# Side-chain swaps in a minibinder against Cmr5

The target is the CRISPR type III-B/RAMP module-associated protein Cmr5 from a Thorarchaeota archaeon.

Target sequence: MNDTGLAQIGDTLVNLCYSVAKSLTIGKMVGEKVRDSVLAKAIRSNPIYGQIGRRTDAGAAGDAYEAIMAYLWLTGQTTIEEIITILRGNLVIDDRTSRKREAEAAALAFQKLLETMASRLPKESQ

Starting binder sequence: DDSSSSNEEILIRALIRAMEEVQEFYEKEAEEGEDSEITLEELTEVVIAAMNTFKKKYLEAISS

Every structure and binding outcome described here is a computational prediction rather than a measurement.

## E29D and L59F

For E29D with L59F, predicted affinity is sharply down. In the parent sequence (the best design so far, here the starting one), binder Glu29 and Leu59 only graze target Met29 and Leu74, respectively. The variant cannot be placed reliably on the target, and such marginal contacts do not explain the loss. Neither swap is kept.

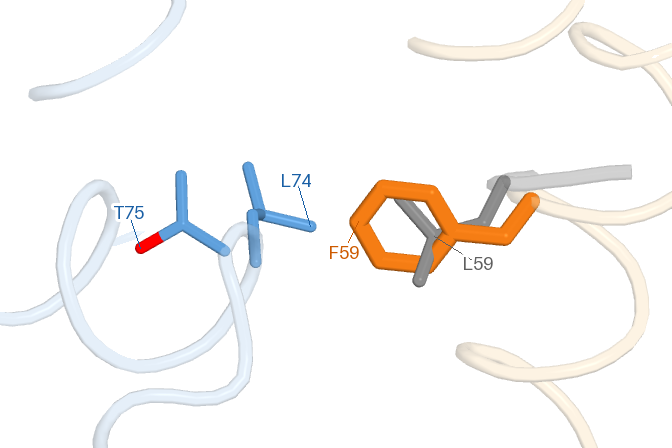
L59F near target Leu74 and Thr75, with the old side chain gray, the new one orange and target residues blue. These views use one predicted model apiece and draw its polar contacts as dashes; only those that persist from model to model count as bonds in the text.

## L40M and I48H

With L40M and I48H, the binder's modelled hold on the target loosens greatly. Binder Met40 retains the leucine's contacts with target Ser23, Leu24, Gly27 and Met29, and adds Lys28. Binder His48 still meets target Ile80 and Glu81 but loses Ile84. A polar ring may suit this largely hydrophobic patch poorly, although either swap could be responsible. The parent sequence stays.

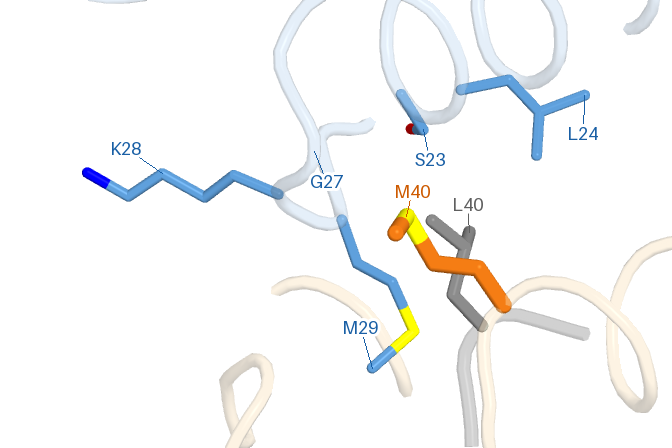
L40M beside target Ser23, Leu24, Gly27, Lys28 and Met29.

## E20L and Y26W

E20L and Y26W together are expected to strengthen the complex. Binder Leu20 rests against target Thr12, which the glutamate hardly reaches. Binder Trp26 gives up the tyrosine's hydrogen bonds to target Ser23 and the Ser19 backbone, along with its Gly31 contact. It keeps the bond to the target's Val30 backbone and lies across Leu16, Ser19, Val20 and Ser23.

Broader nonpolar packing plausibly outweighs the lost bonds, though the swaps' contributions cannot be separated. Both enter the parent sequence.

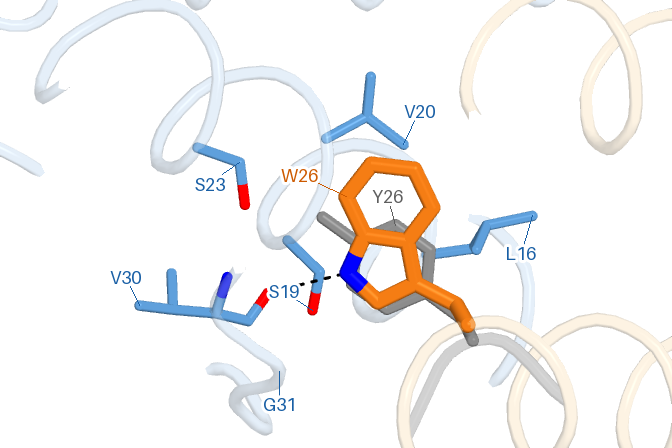
Y26W among target Leu16, Ser19, Val20, Ser23, Val30 and Gly31.

## I16F and V22I

For I16F with V22I, predicted affinity is about level. Binder Phe16 keeps target Gln8 but loses Ile9, while binder Ile22, like the valine, only skims target Leu16. Binder Leu20 also parts from target Thr12. The larger side chains find no new packing, and the parent sequence is retained.

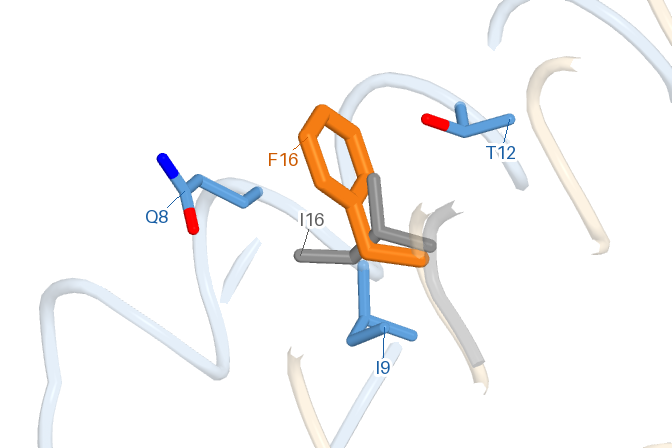
I16F near target Gln8, Ile9 and Thr12.

## Q23M and E29D

With Q23M and E29D, the computed hold on the target loosens. Binder Met23 settles against target Asn15, Leu16 and Gly31, whereas the glutamine makes only glancing contacts, and binder Asp29 engages target Met29. However, binder Trp26 exchanges target Ser23 for Met29, and binder Leu40 loses target Gly27. The added contacts may come at the expense of neighbouring ones. Both swaps are dropped.

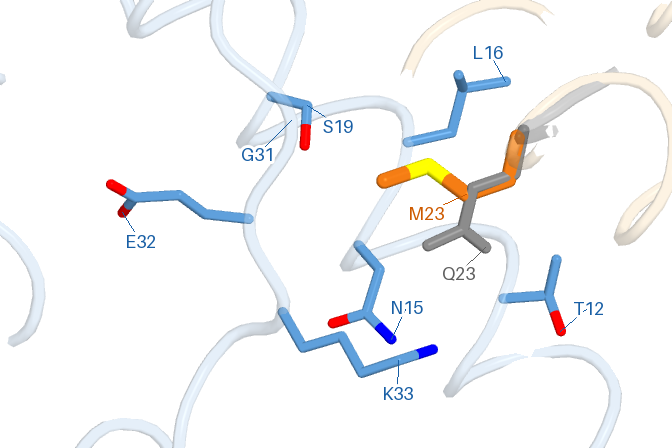
Q23M amid target residues including Asn15, Leu16, Gly31 and Lys33.

## I48F and L59Y

I48F and L59Y are expected to weaken the complex substantially. Binder Phe48 meets target Ile80, Glu81 and Ile84, as the isoleucine does. Binder Tyr59 replaces a faint contact with packing and hydrogen bonds to the backbone of target Leu74 and Thr75. Binder Leu40 loses target Gly27, but the contacts hardly account for so large a decline. The parent sequence stands.

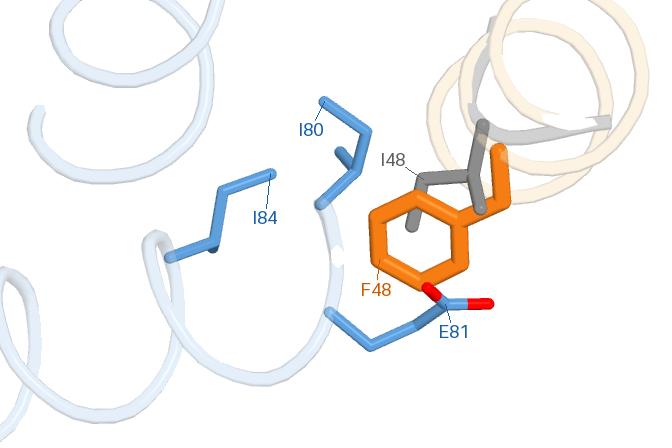
I48F beside target Ile80, Glu81 and Ile84.

## I12E and I48V

For I12E with I48V, predicted affinity is essentially flat. Binder Glu12 touches target Gly5 instead of Met1 and Ile9, and binder Val48 keeps target Ile80 and Glu81 without reaching Ile84. That last contact therefore seems dispensable. Valine shares isoleucine's branching at the β-carbon, which may preserve the local fit. Neither swap is adopted.

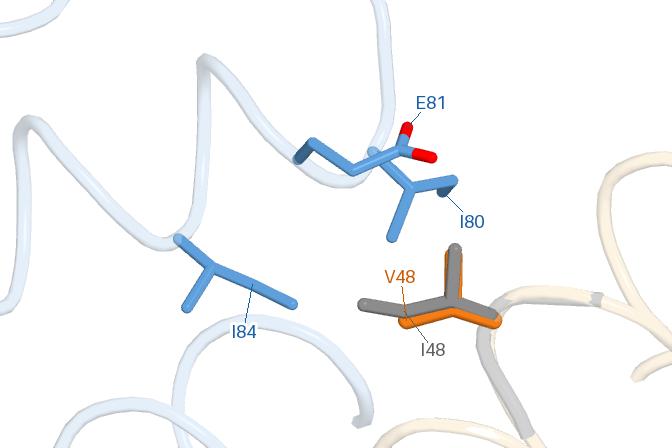
I48V beside target Ile80, Glu81 and Ile84.

## M19Y and L40H

With M19Y and L40H, the modelled hold loosens severely, and no dependable bound arrangement emerges. In the parent sequence, binder Met19 nestles among target Ile9, Thr12, Leu13 and Trp73, while binder Leu40 covers target Ser23, Leu24, Gly27 and Met29. Rigid, more polar rings may fit badly at either site. The variant is set aside.

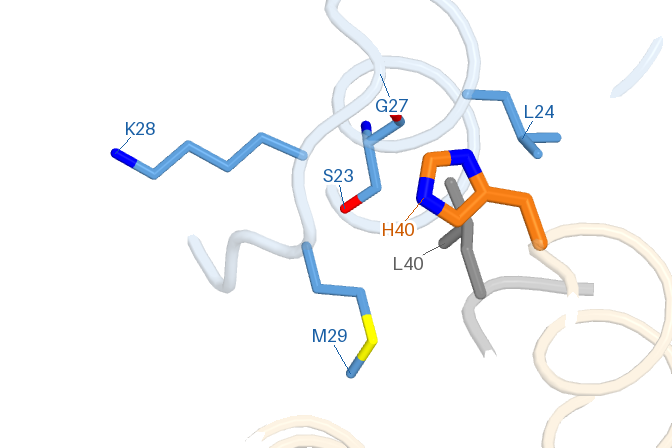
L40H near target Ser23, Leu24, Gly27, Lys28 and Met29.

## L15A and I48M

L15A and I48M are expected to leave the complex much weaker. Binder Ala15 scarcely reaches target Ile9, against which the leucine sits. Binder Met48 retains target Glu81 and Ile84 but loses Ile80, and binder Leu20 leaves target Thr12. Thinner hydrophobic packing from both binder helices is a likely cause. Neither swap is carried forward.

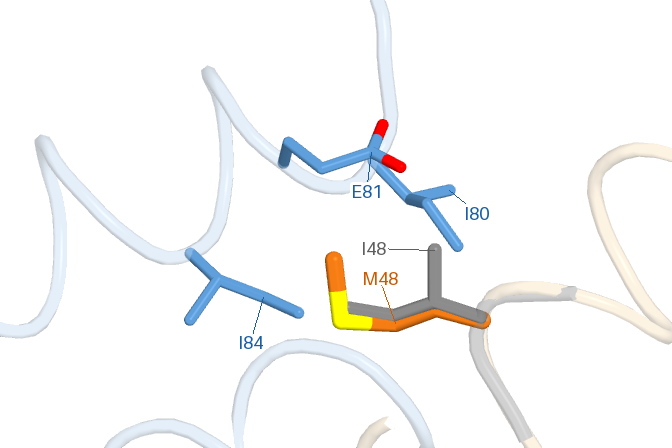
I48M beside target Ile80, Glu81 and Ile84.

## L40H and I48L

For L40H with I48L, predicted affinity is far lower. Binder His40 loses target Gly27, and binder Leu48 loses target Ile84. Binder Leu20 and Thr44 also separate from target Thr12 and Val20, respectively. Since the tolerated Val48 misses Ile84 too, the histidine's polarity or the leucine's different branching seems a likelier explanation. The parent sequence remains.

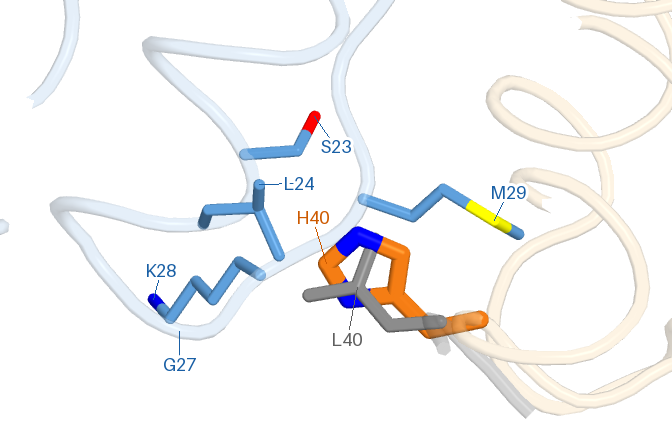
L40H beside target Ser23, Leu24, Gly27, Lys28 and Met29.

## I16V and T44I

With I16V and T44I, the computed hold is roughly unchanged. Binder Val16 preserves the contacts with target Gln8 and Ile9, and binder Ile44 extends from target Val20 to Leu24. Elsewhere, binder Met51 gains target Leu13 while binder Leu40 loses target Gly27. These small shifts may cancel, and the swaps are not retained.

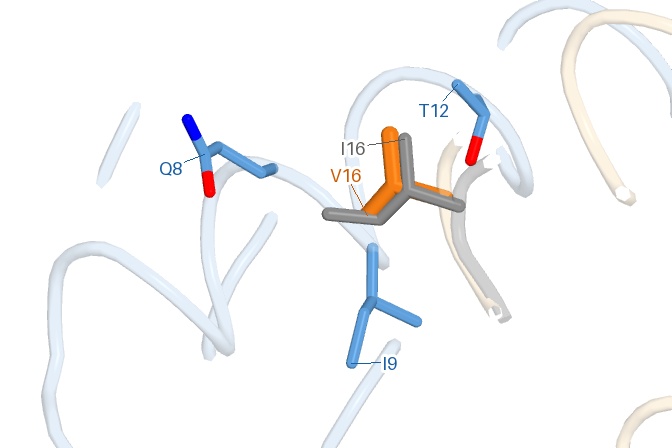
I16V near target Gln8, Ile9 and Thr12.

## L15N and A30I

L15N and A30I are expected to weaken the complex greatly. Binder Ile30 touches target Met29 and Val30, as the alanine does. Binder Asn15 trades the leucine's packing for faint contacts with target Ile9, Trp73 and Leu74, and binder Lys55 loses its hydrogen bond to the target's Trp73 backbone. An amide probably fits poorly in these hydrophobic surroundings, though bulk at binder position 30 may contribute. Both swaps are discarded.

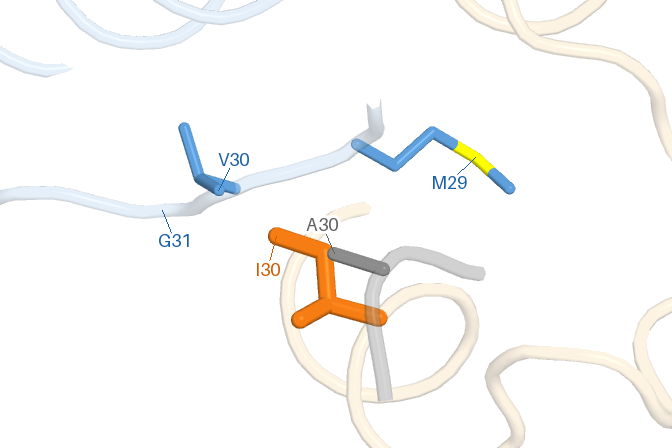
A30I beside target Met29, Val30 and Gly31.

## D1S and L43T

For D1S with L43T, predicted affinity is up. Binder position 1 has no persistent target contact before or after, and binder Thr43 touches target Met29 as the leucine does. Binder Trp26 and Glu29 now also close against that methionine. The smaller threonine may let the target loop sit more snugly, although an effect of removing the aspartate's charge cannot be excluded. Both swaps join the parent sequence.

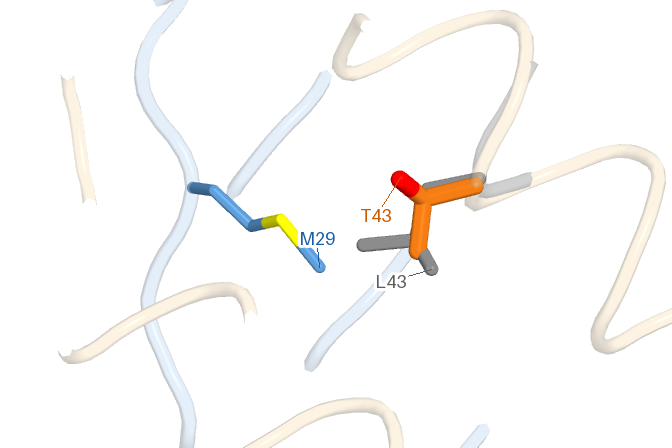
L43T beside target Met29.

## N52D and Y58L

With N52D and Y58L, the modelled hold loosens. Binder Asp52 loses the asparagine's hydrogen bond to target Glu81, as is reasonable when a donor becomes a carboxylate near another negative charge. Binder Leu58 only brushes target Leu74, whereas the tyrosine lies against both Met1 and Leu74. Either loss could matter, and the parent sequence is kept.

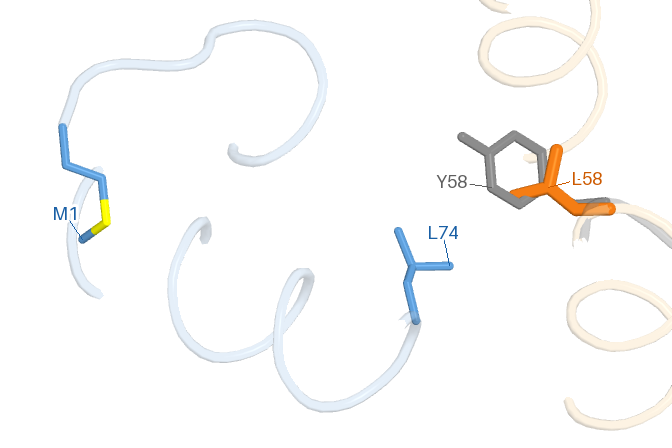
Y58L near target Met1 and Leu74.

## L15M and Q23R

L15M and Q23R are expected to weaken the complex severely. In the parent sequence, binder Leu15 leans on target Ile9, and binder Gln23 lightly touches target Asn15, Leu16 and Glu32. The variant's placement is too uncertain to reveal new contacts, so the cause is unresolved. Neither swap is taken up.

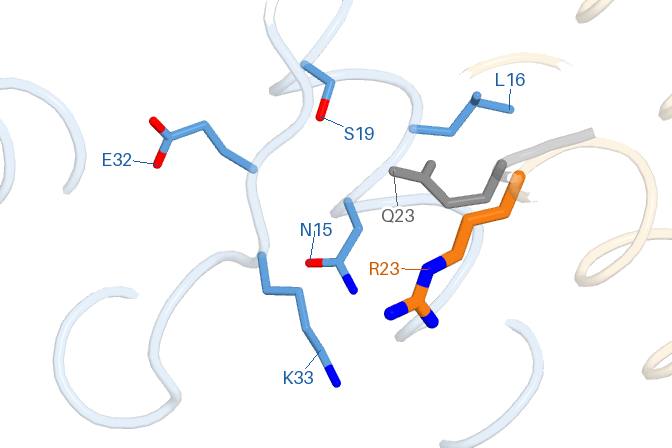
Q23R near target Asn15, Leu16, Ser19, Glu32 and Lys33.

## I16K and E29V

For I16K with E29V, predicted affinity is about the same. Binder Lys16 keeps target Gln8 but not Ile9, and binder Val29 maintains the contact with target Met29. Target Leu74 meets binder Leu15 in place of Lys55. Tolerance of lysine, valine and phenylalanine suggests that binder position 16 lies at a permissive edge. The parent sequence stays.

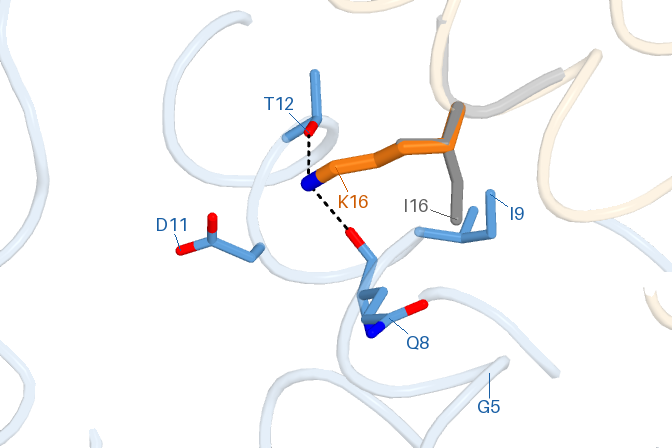
I16K near target Gly5, Gln8, Ile9, Asp11 and Thr12.

## W26T and T44W

With W26T and T44W, the computed hold loosens greatly. Binder Thr26 loses the tryptophan's broad packing and its hydrogen bond to the target's Val30 backbone. Binder Trp44 spreads beyond target Val20 to Ser19, Ser23, Leu24 and Met29, but supplies neither that bond nor the Leu16 contact. The relocated ring appears to be a poor substitute, or may itself crowd the site. The variant is not kept.

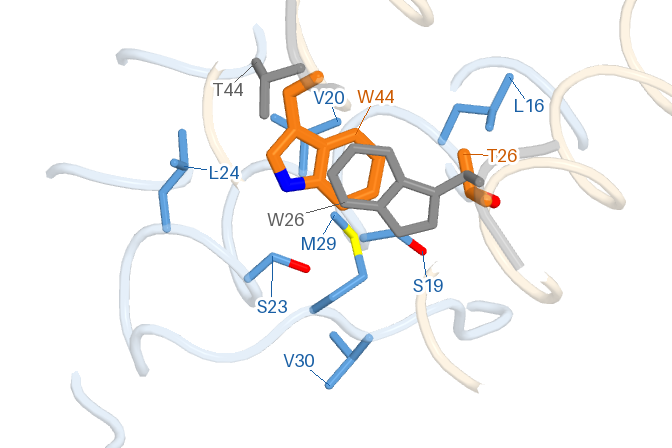
W26T and T44W among target Leu16, Ser19, Val20, Ser23, Leu24, Met29 and Val30.

## The design carrying D1S, E20L, Y26W and L43T

The best design overall combines D1S, E20L, Y26W and L43T. It is predicted to bind far better than the starting binder, and its interface is modelled with confidence.

Final binder sequence: SDSSSSNEEILIRALIRAMLEVQEFWEKEAEEGEDSEITLEETTEVVIAAMNTFKKKYLEAISS

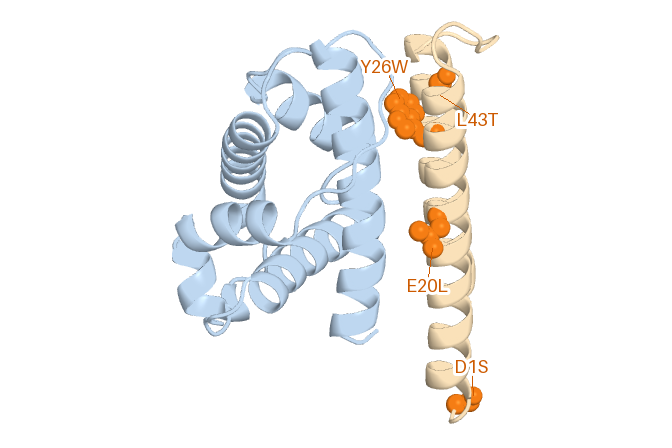
The final complex, with the target pale blue, the binder pale orange and side chains that differ from the start as orange spheres.

Because every variant pairs its swaps, preferences at single positions are inferences. On the binder's first helix, the predictions favor hydrophobic side chains: Leu15 against target Ile9, flexible Met19 among target Ile9, Thr12, Leu13 and Trp73, and Leu20 against target Thr12. They also favor a large aromatic hydrogen-bond donor, binder Trp26, linking the target helix around Val20 to the Met29–Val30 loop.

On the second helix, they favor Leu40 against target Leu24 and Met29, a small Thr43 beside that methionine, and β-branched isoleucine or valine at position 48 against target Ile80. The favored design also retains binder Asn52 as a donor to target Glu81, binder Lys55 bonded to the target's Trp73 backbone, and binder Tyr58 over target Met1 and Leu74.

Binder position 16 accepts varied chemistry. The predictions argue against replacing binder Leu15 or Leu40, shrinking Trp26 or Tyr58, putting an acid at position 52, or introducing rings at positions 19, 44, 48 and 59. Methionine and arginine at binder position 23 likewise appear only in variants with weaker predicted binding.